Reshaping a minibinder for a photolyase/cryptochrome domain protein

The starting design was a 71-residue minibinder that sat with its helix, two strands and nearby loops against a largely helical, acidic surface. Its target was a photolyase/cryptochrome alpha/beta domain-containing protein.

Target sequence: MNVFWLDEDPALAANYHCDQHVNKLLLEAAQVLCTAARENGLEADFLYRPTHVDHPVTRWATESRANWLRLREHAAALNAEFVDRYEKDEDHASWQVIDRIDPDAIDFPTDEPTPRPQAMPEKYRDPADPVAAYRAYYAGEKAEMATWRYTDEPPWLADYLQELE

Starting design: QSLSSSNLVAITANMTLPDGYAFKSRVYVPLDRPESFANALEVLLLFYRRRYRIHQERKKEEKGGKKGKKK

Structure prediction before any mutation:
């Protein structure tokens, strides 16, 4: 399970995801958002069952409303990219689940944002620049054999591949 | 609404090119920031340019039958 913060702009971040990740990671984000909602007292039949419970991003999304909303914003941008890349008439099934969740019905411990966890090998971590950390991790371990329909590869991808030689 | 600072609006663009090719783009944006609509329009324009370019490339490949092998 992964969340890749590939840019501070959610639309650009989603655009940088390869085709497979636009689909797969939207499902994983929905699973995290549902788990975090359940742990904060939301009960509804449409929610995905709890999963990724111990993952650092799940803990992060559970601990604050701002964190949960930031992940939802990320998932919304992935859905826009999915609809375009896969030429869909409807939103992704996982986005349809996320969209039904009312954040105001969730009793988060705080509204204040906390730093995004860098759930990656130590060699990629950069506490001062999470986007650079996630780009390095993505380029080094996740982008092999990746394809991008309807768009160019991320302009930064080659730069990070050189650094990881 | 003041109860939810996180309300999302779906902006759907239905586009039809002169040759009849049609596609949809959809973006969800929050309403609580003044730049949200301008950013949404920029994203929709990026999707339009991307789909236009690829559609024209597909049409050229269908007509030509043979393609350059560039690497």

Along the binder's helix, Phe47 lay against target Ala80, Glu81 and Asp84, while nearby arginines formed salt bridges. From the binder's strands, Leu8 and Tyr28 reached target Trp95.

None of these binders was made or tested; all structures and binding effects were predicted. Each substitution was applied to the best design so far, the incumbent.

With binder Val43 changed to Ile, the first design was predicted to bind about as strongly as the start. Both side chains rested against target Ala11, so the extra carbon apparently added little. Valine stayed.

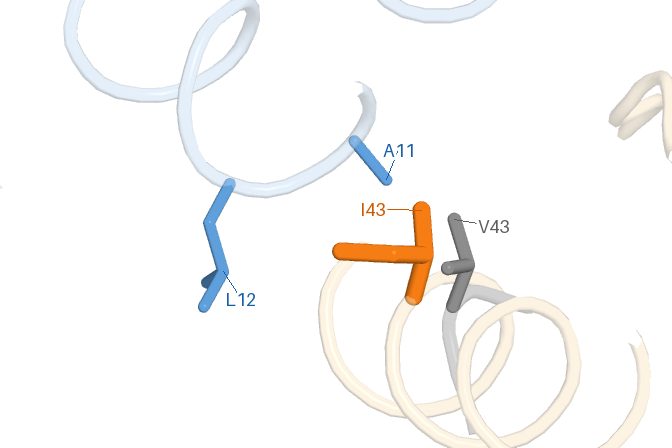
Val43 to Ile, with the old side chain in gray, the new one in orange and target Ala11 and Leu12 in blue. Each close-up shows one of several predicted models, with close polar atoms joined by dashes; a bond that most other predictions lack is treated as absent in the text.

In the modelled complex, the Tyr28 to Leu design bound less favorably than the incumbent. From the binder's second strand, tyrosine had touched target Trp95 and hydrogen bonded to Asp91. Leucine has neither ring nor hydroxyl, a plausible cost, though this design could not be placed reliably.

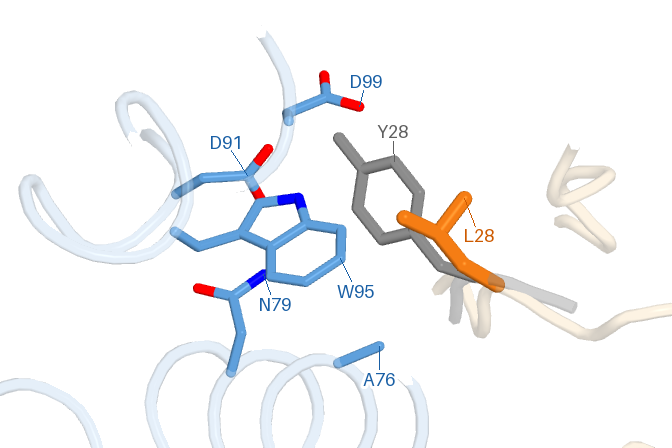
Tyr28 to Leu near target Ala76, Asp91 and Trp95.

Predicted affinity was roughly maintained when Arg58, in the binder's helix, became Ile. A salt bridge to target Glu87 disappeared, while binder Arg51 gained contact with target Tyr150, perhaps in compensation. The substitution was not kept.

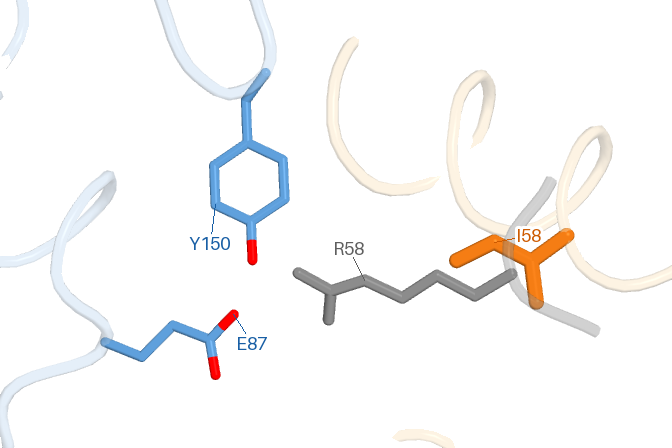
Arg58 to Ile beside target Glu87 and Tyr150.

Changing Arg26 to Ile, on the second strand, was predicted to strengthen binding. Arginine had only grazed target Ala80 and Asp91, whereas isoleucine settled against Glu90, and binder Lys24 gained a hydrogen bond to the backbone of target Asp89. Isoleucine's branched side chain suits strands and may have steadied this one. This became the incumbent.

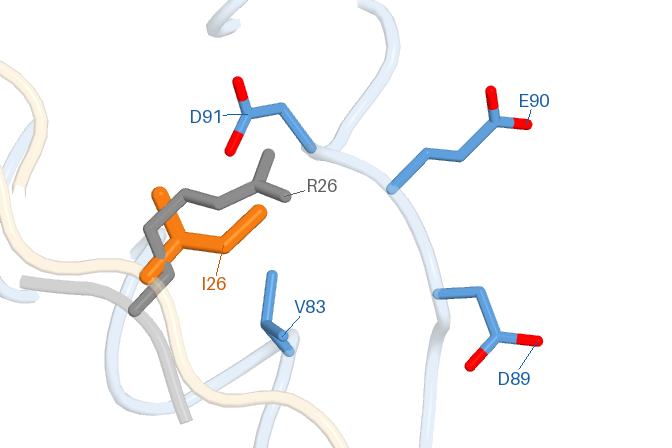
Arg26 to Ile among target Val83, Asp89, Glu90 and Asp91.

In simulation, the Phe47 to Met design bound far less favorably than the incumbent. The ring had covered target Ala80, Glu81 and Asp84, and a slim, flexible methionine probably could not replace that broad surface. No dependable pose emerged to confirm this.

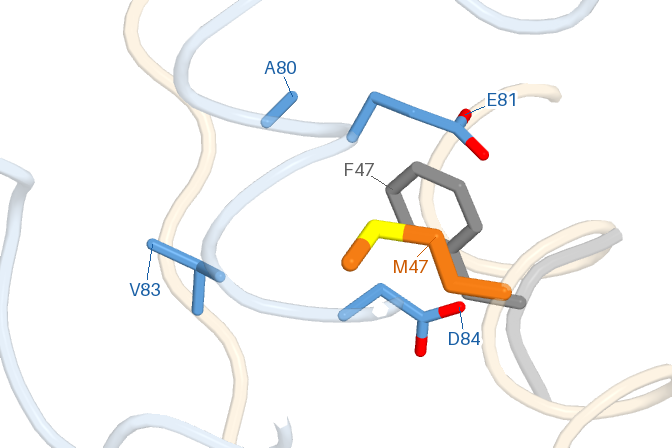
Phe47 to Met, laid onto the earlier design's pose, with target Ala80, Glu81 and Asp84.

Computed affinity fell sharply with Arg50 to Lys. This helix arginine had bridged target Glu81 and Asp84 while leaning on Tyr150 and Thr151. Lysine keeps the charge but lacks the flat guanidinium group that can engage several partners at once. That may explain the loss, although the new pose was uncertain.

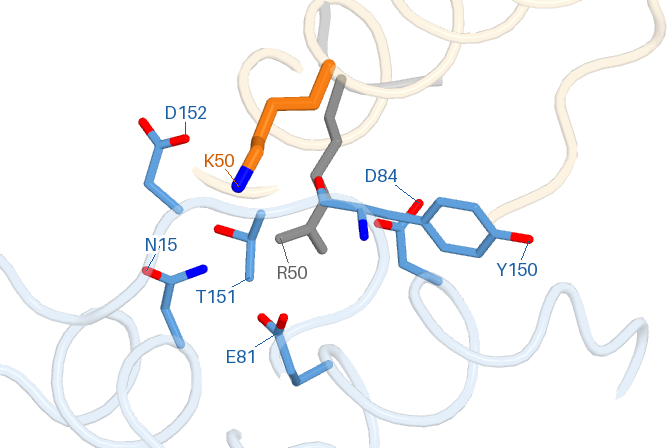
Arg50 to Lys, laid onto the earlier design's pose, with target Glu81, Asp84 and Tyr150.

With Arg58 changed to Trp, the binder was expected to bind much more weakly. In this incumbent, the arginine paired with target Glu87 and hydrogen bonded to Tyr150; the new design had no trustworthy placement. Since isoleucine had been tolerated earlier, tryptophan's bulk seemed a likelier cause than lost charge alone.

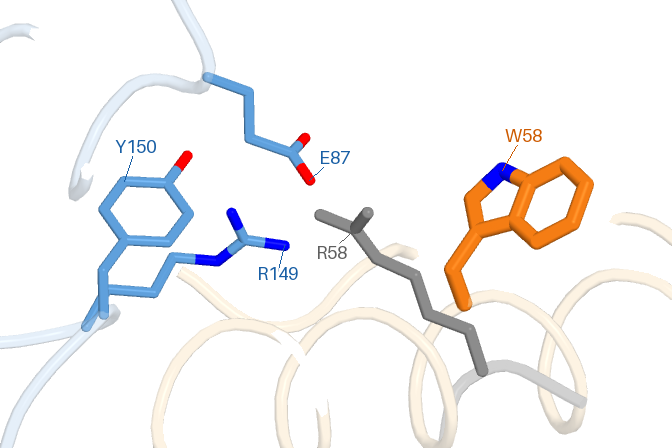
Arg58 to Trp beside target Glu87, Arg149 and Tyr150.

The modelled Glu42 to Ile design bound far more favorably and became the incumbent. The helix glutamate had made no lasting contact, and isoleucine only brushed target Leu12, so direct contacts explained little. The binder shifted, bringing its Leu8 against target Glu73 and its Ser25 into a hydrogen bond with target Asp84. Removing a negative charge near an acidic surface may have helped.

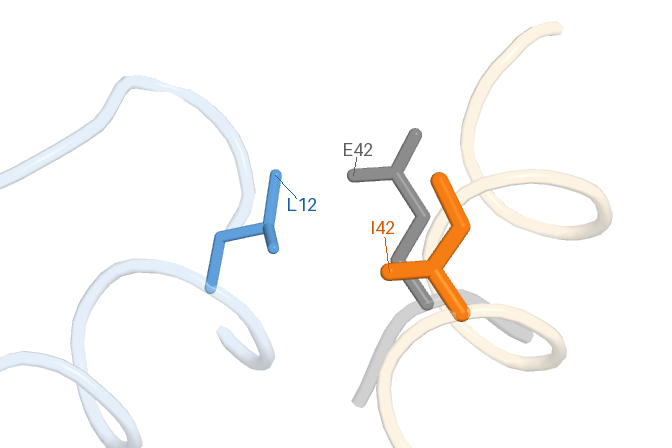
Glu42 to Ile near target Leu12, with the old binder laid onto the new pose.

Predicted affinity dropped steeply with Leu46 to Arg. Leucine had scarcely reached target Asn15 from the helix. Arginine hydrogen bonded to it, but binder Arg53 lost its salt bridge to target Asp152, and binder Arg50 its hydrogen bond to target Thr151. The added arginine may have disturbed its positive neighbors.

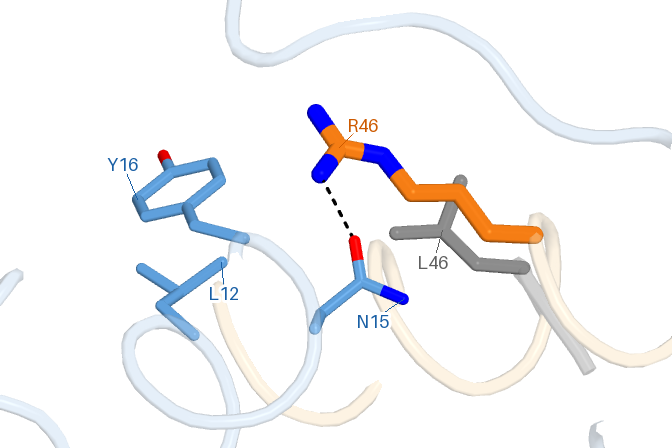
Leu46 to Arg near target Leu12, Asn15 and Tyr16.

Changing Phe47 to Tyr was predicted to weaken binding greatly. Tyrosine formed hydrogen bonds to target Glu81 and the backbone there and at Ala80, but lost phenylalanine's close fit against Ala80. Those bonds perhaps failed to repay the cost of squeezing in a hydroxyl and stripping away its water.

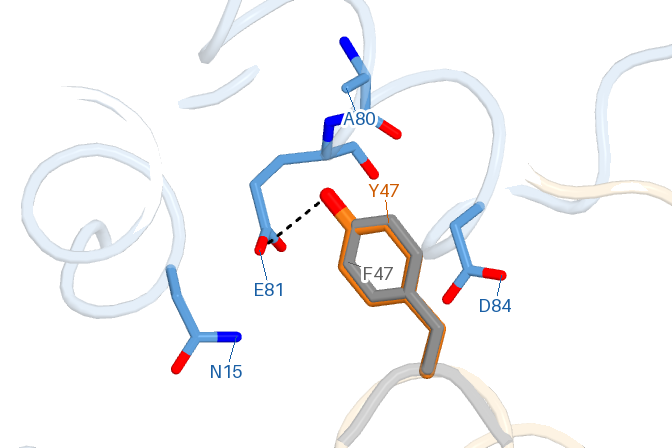
Phe47 to Tyr with target Ala80, Glu81 and Asp84.

Arg50 to Lys, now modelled in the incumbent carrying Ile42, bound far less favorably. Here arginine had bridged target Glu81 and Asp84 and hydrogen bonded to Thr151. Lysine again gave no reliable pose, suggesting that positive charge alone was insufficient.

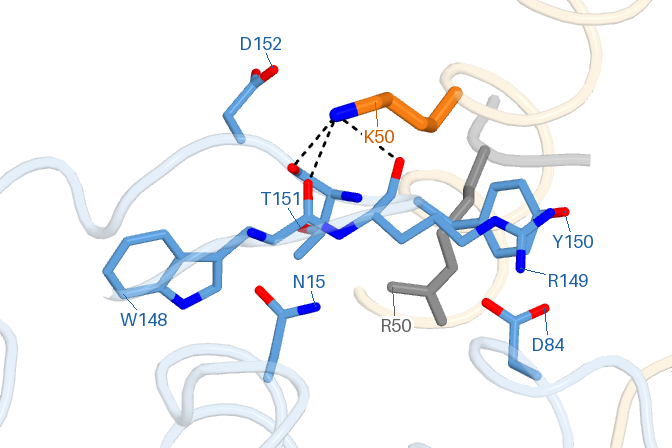
Arg50 to Lys near target Asp84, Tyr150, Thr151 and Asp152.

The Arg51 to Pro design's computed affinity decreased greatly. Arginine had held both the side chain and backbone of target Asp84 and touched Glu87. Proline cannot supply those bonds and tends to break helices, so either effect could have contributed. The resulting pose was unresolved.

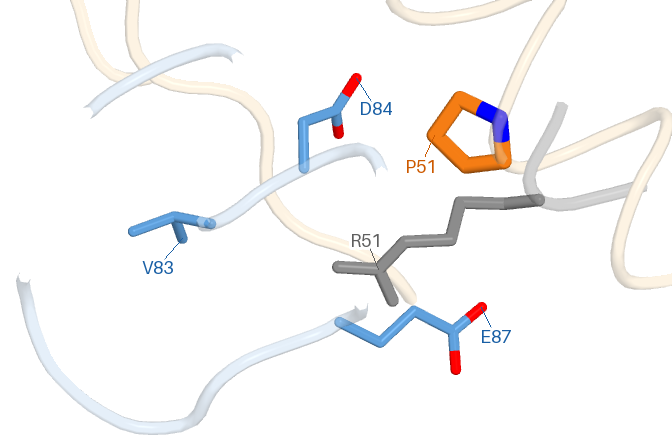
Arg51 to Pro beside target Val83, Asp84 and Glu87.

With Phe47 changed to Lys, the binder was predicted to bind less strongly. Where the ring had rested, lysine formed salt bridges to target Glu81 and Asp84, but the pose shifted and binder Arg50 lost its own bridges to them. Lysine seemed merely to take over its neighbor's partners.

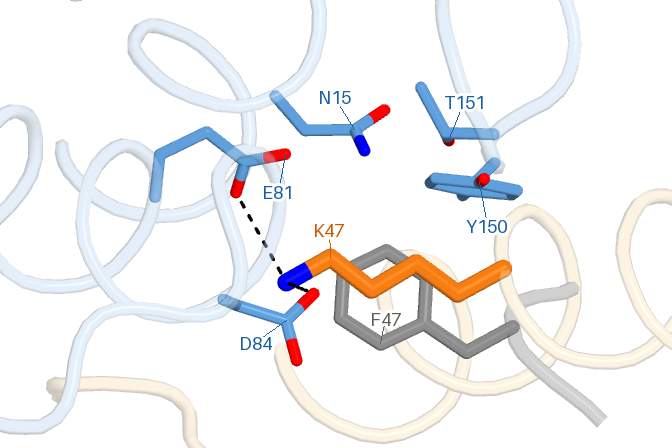
Phe47 to Lys near target Glu81 and Asp84, with the old binder laid onto the new pose.

In simulation, Phe47 to Arg bound far less favorably than the incumbent. It too paired with target Glu81 and Asp84 at the expense of binder Arg50, and it gave up the contact with target Ala80. Even beside two acids, a nonpolar ring apparently served better than a competing charge.

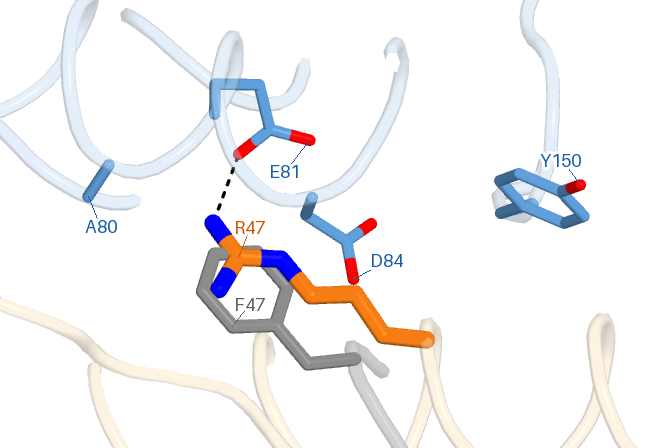
Phe47 to Arg with target Ala80, Glu81, Asp84 and Tyr150.

Predicted affinity was much lower for Arg33 to Asn, in a binder loop. The substitution relieved a close approach to the like charge of target Arg70 but removed a salt bridge to Glu73. The shorter asparagine made no stable contact, so the loop probably lost an anchor.

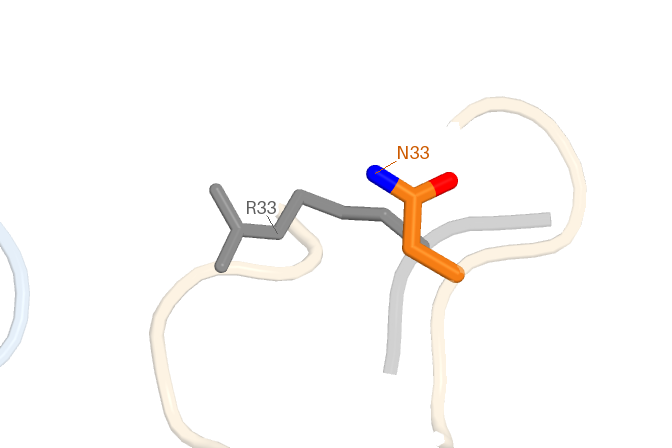
Arg33 to Asn, with the old binder laid onto the new pose and no target residue close enough to draw.

Changing Arg53 to Glu, in the helix, was expected to make binding far weaker. Arginine had paired with target Asp152 and hydrogen bonded to the backbone of Tyr150. Glutamate held neither, and the binder moved, plausibly because attraction had turned into repulsion.

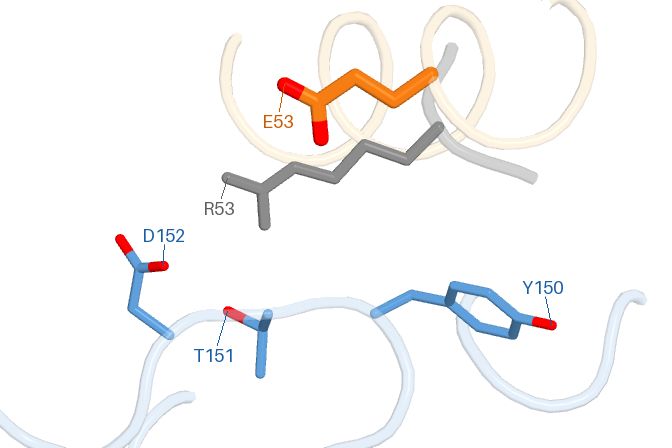
Arg53 to Glu beside target Tyr150, Thr151 and Asp152.

The modelled Asn39 to Arg design bound far less favorably. This helix asparagine had hydrogen bonded to target Asp9 and nestled against Leu12. Arginine hardly touched Asp9 despite its opposite charge, and the pose shifted, suggesting that it was too long for the site.

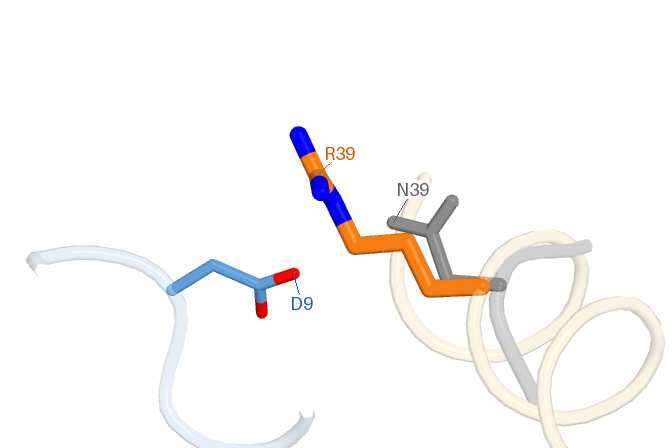
Asn39 to Arg near target Asp9, with the old binder laid onto the new pose.

Predicted affinity increased with Pro30 to Asn, on the second strand. Proline had rested on target Pro10, whereas asparagine hydrogen bonded to target Glu73. Binder Tyr28 also gained hydrogen bonds to target Asn79 and Trp95, so the strand may have seated better as a whole. The substitution was kept.

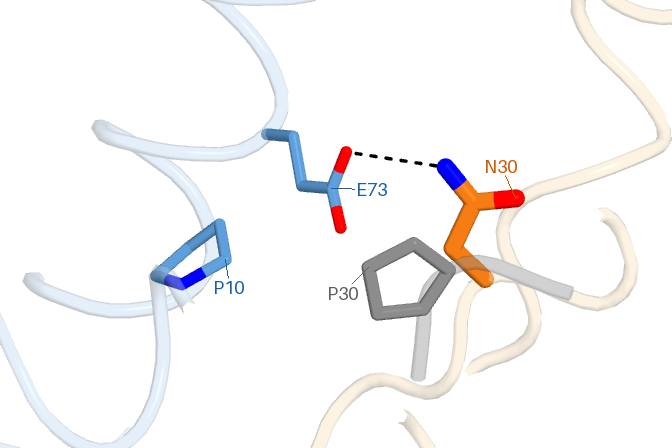
Pro30 to Asn with target Pro10 and Glu73.

That design was the best overall, combining Arg26 to Ile, Glu42 to Ile and Pro30 to Asn. It was predicted to bind far better than the start, and its interface was modelled with confidence.

Final design: QSLSSSNLVAITANMTLPDGYAFKSIVYVNLDRPESFANALIVLLLFYRRRYRIHQERKKEEKGGKKGKKK

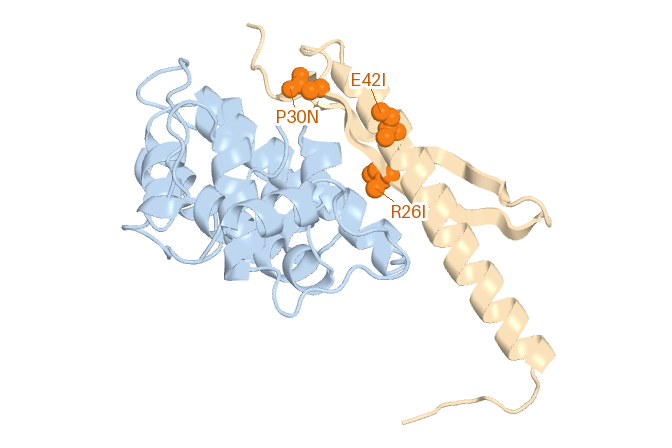
The final complex, with the target in pale blue, the binder in pale orange and the side chains that differ from the start as orange spheres.

For this target, the predictions favored a binder helix carrying a nonpolar ring among well-placed arginines. Binder Phe47 covered target Ala80, Glu81 and Asp84, and outperformed methionine, tyrosine, lysine and arginine. Binder Arg50 bridged target Glu81 and Asp84, where lysine was no substitute, while binder Arg51 and Arg53 held target Asp84 and Asp152 respectively. Earlier in the helix, the models preferred a compact asparagine at 39 facing target Asp9, and isoleucine over glutamate at 42.

Outside the helix, they favored isoleucine at binder position 26, tyrosine at 28 against target Trp95, and a hydrogen-bonding asparagine at 30 and an arginine at 33 toward target Glu73. They argued against proline at 51, an acid at 53, tryptophan at 58, and new positive charges at 39, 46 or 47. Acidic as this surface was, those added charges cost existing contacts and lowered predicted affinity.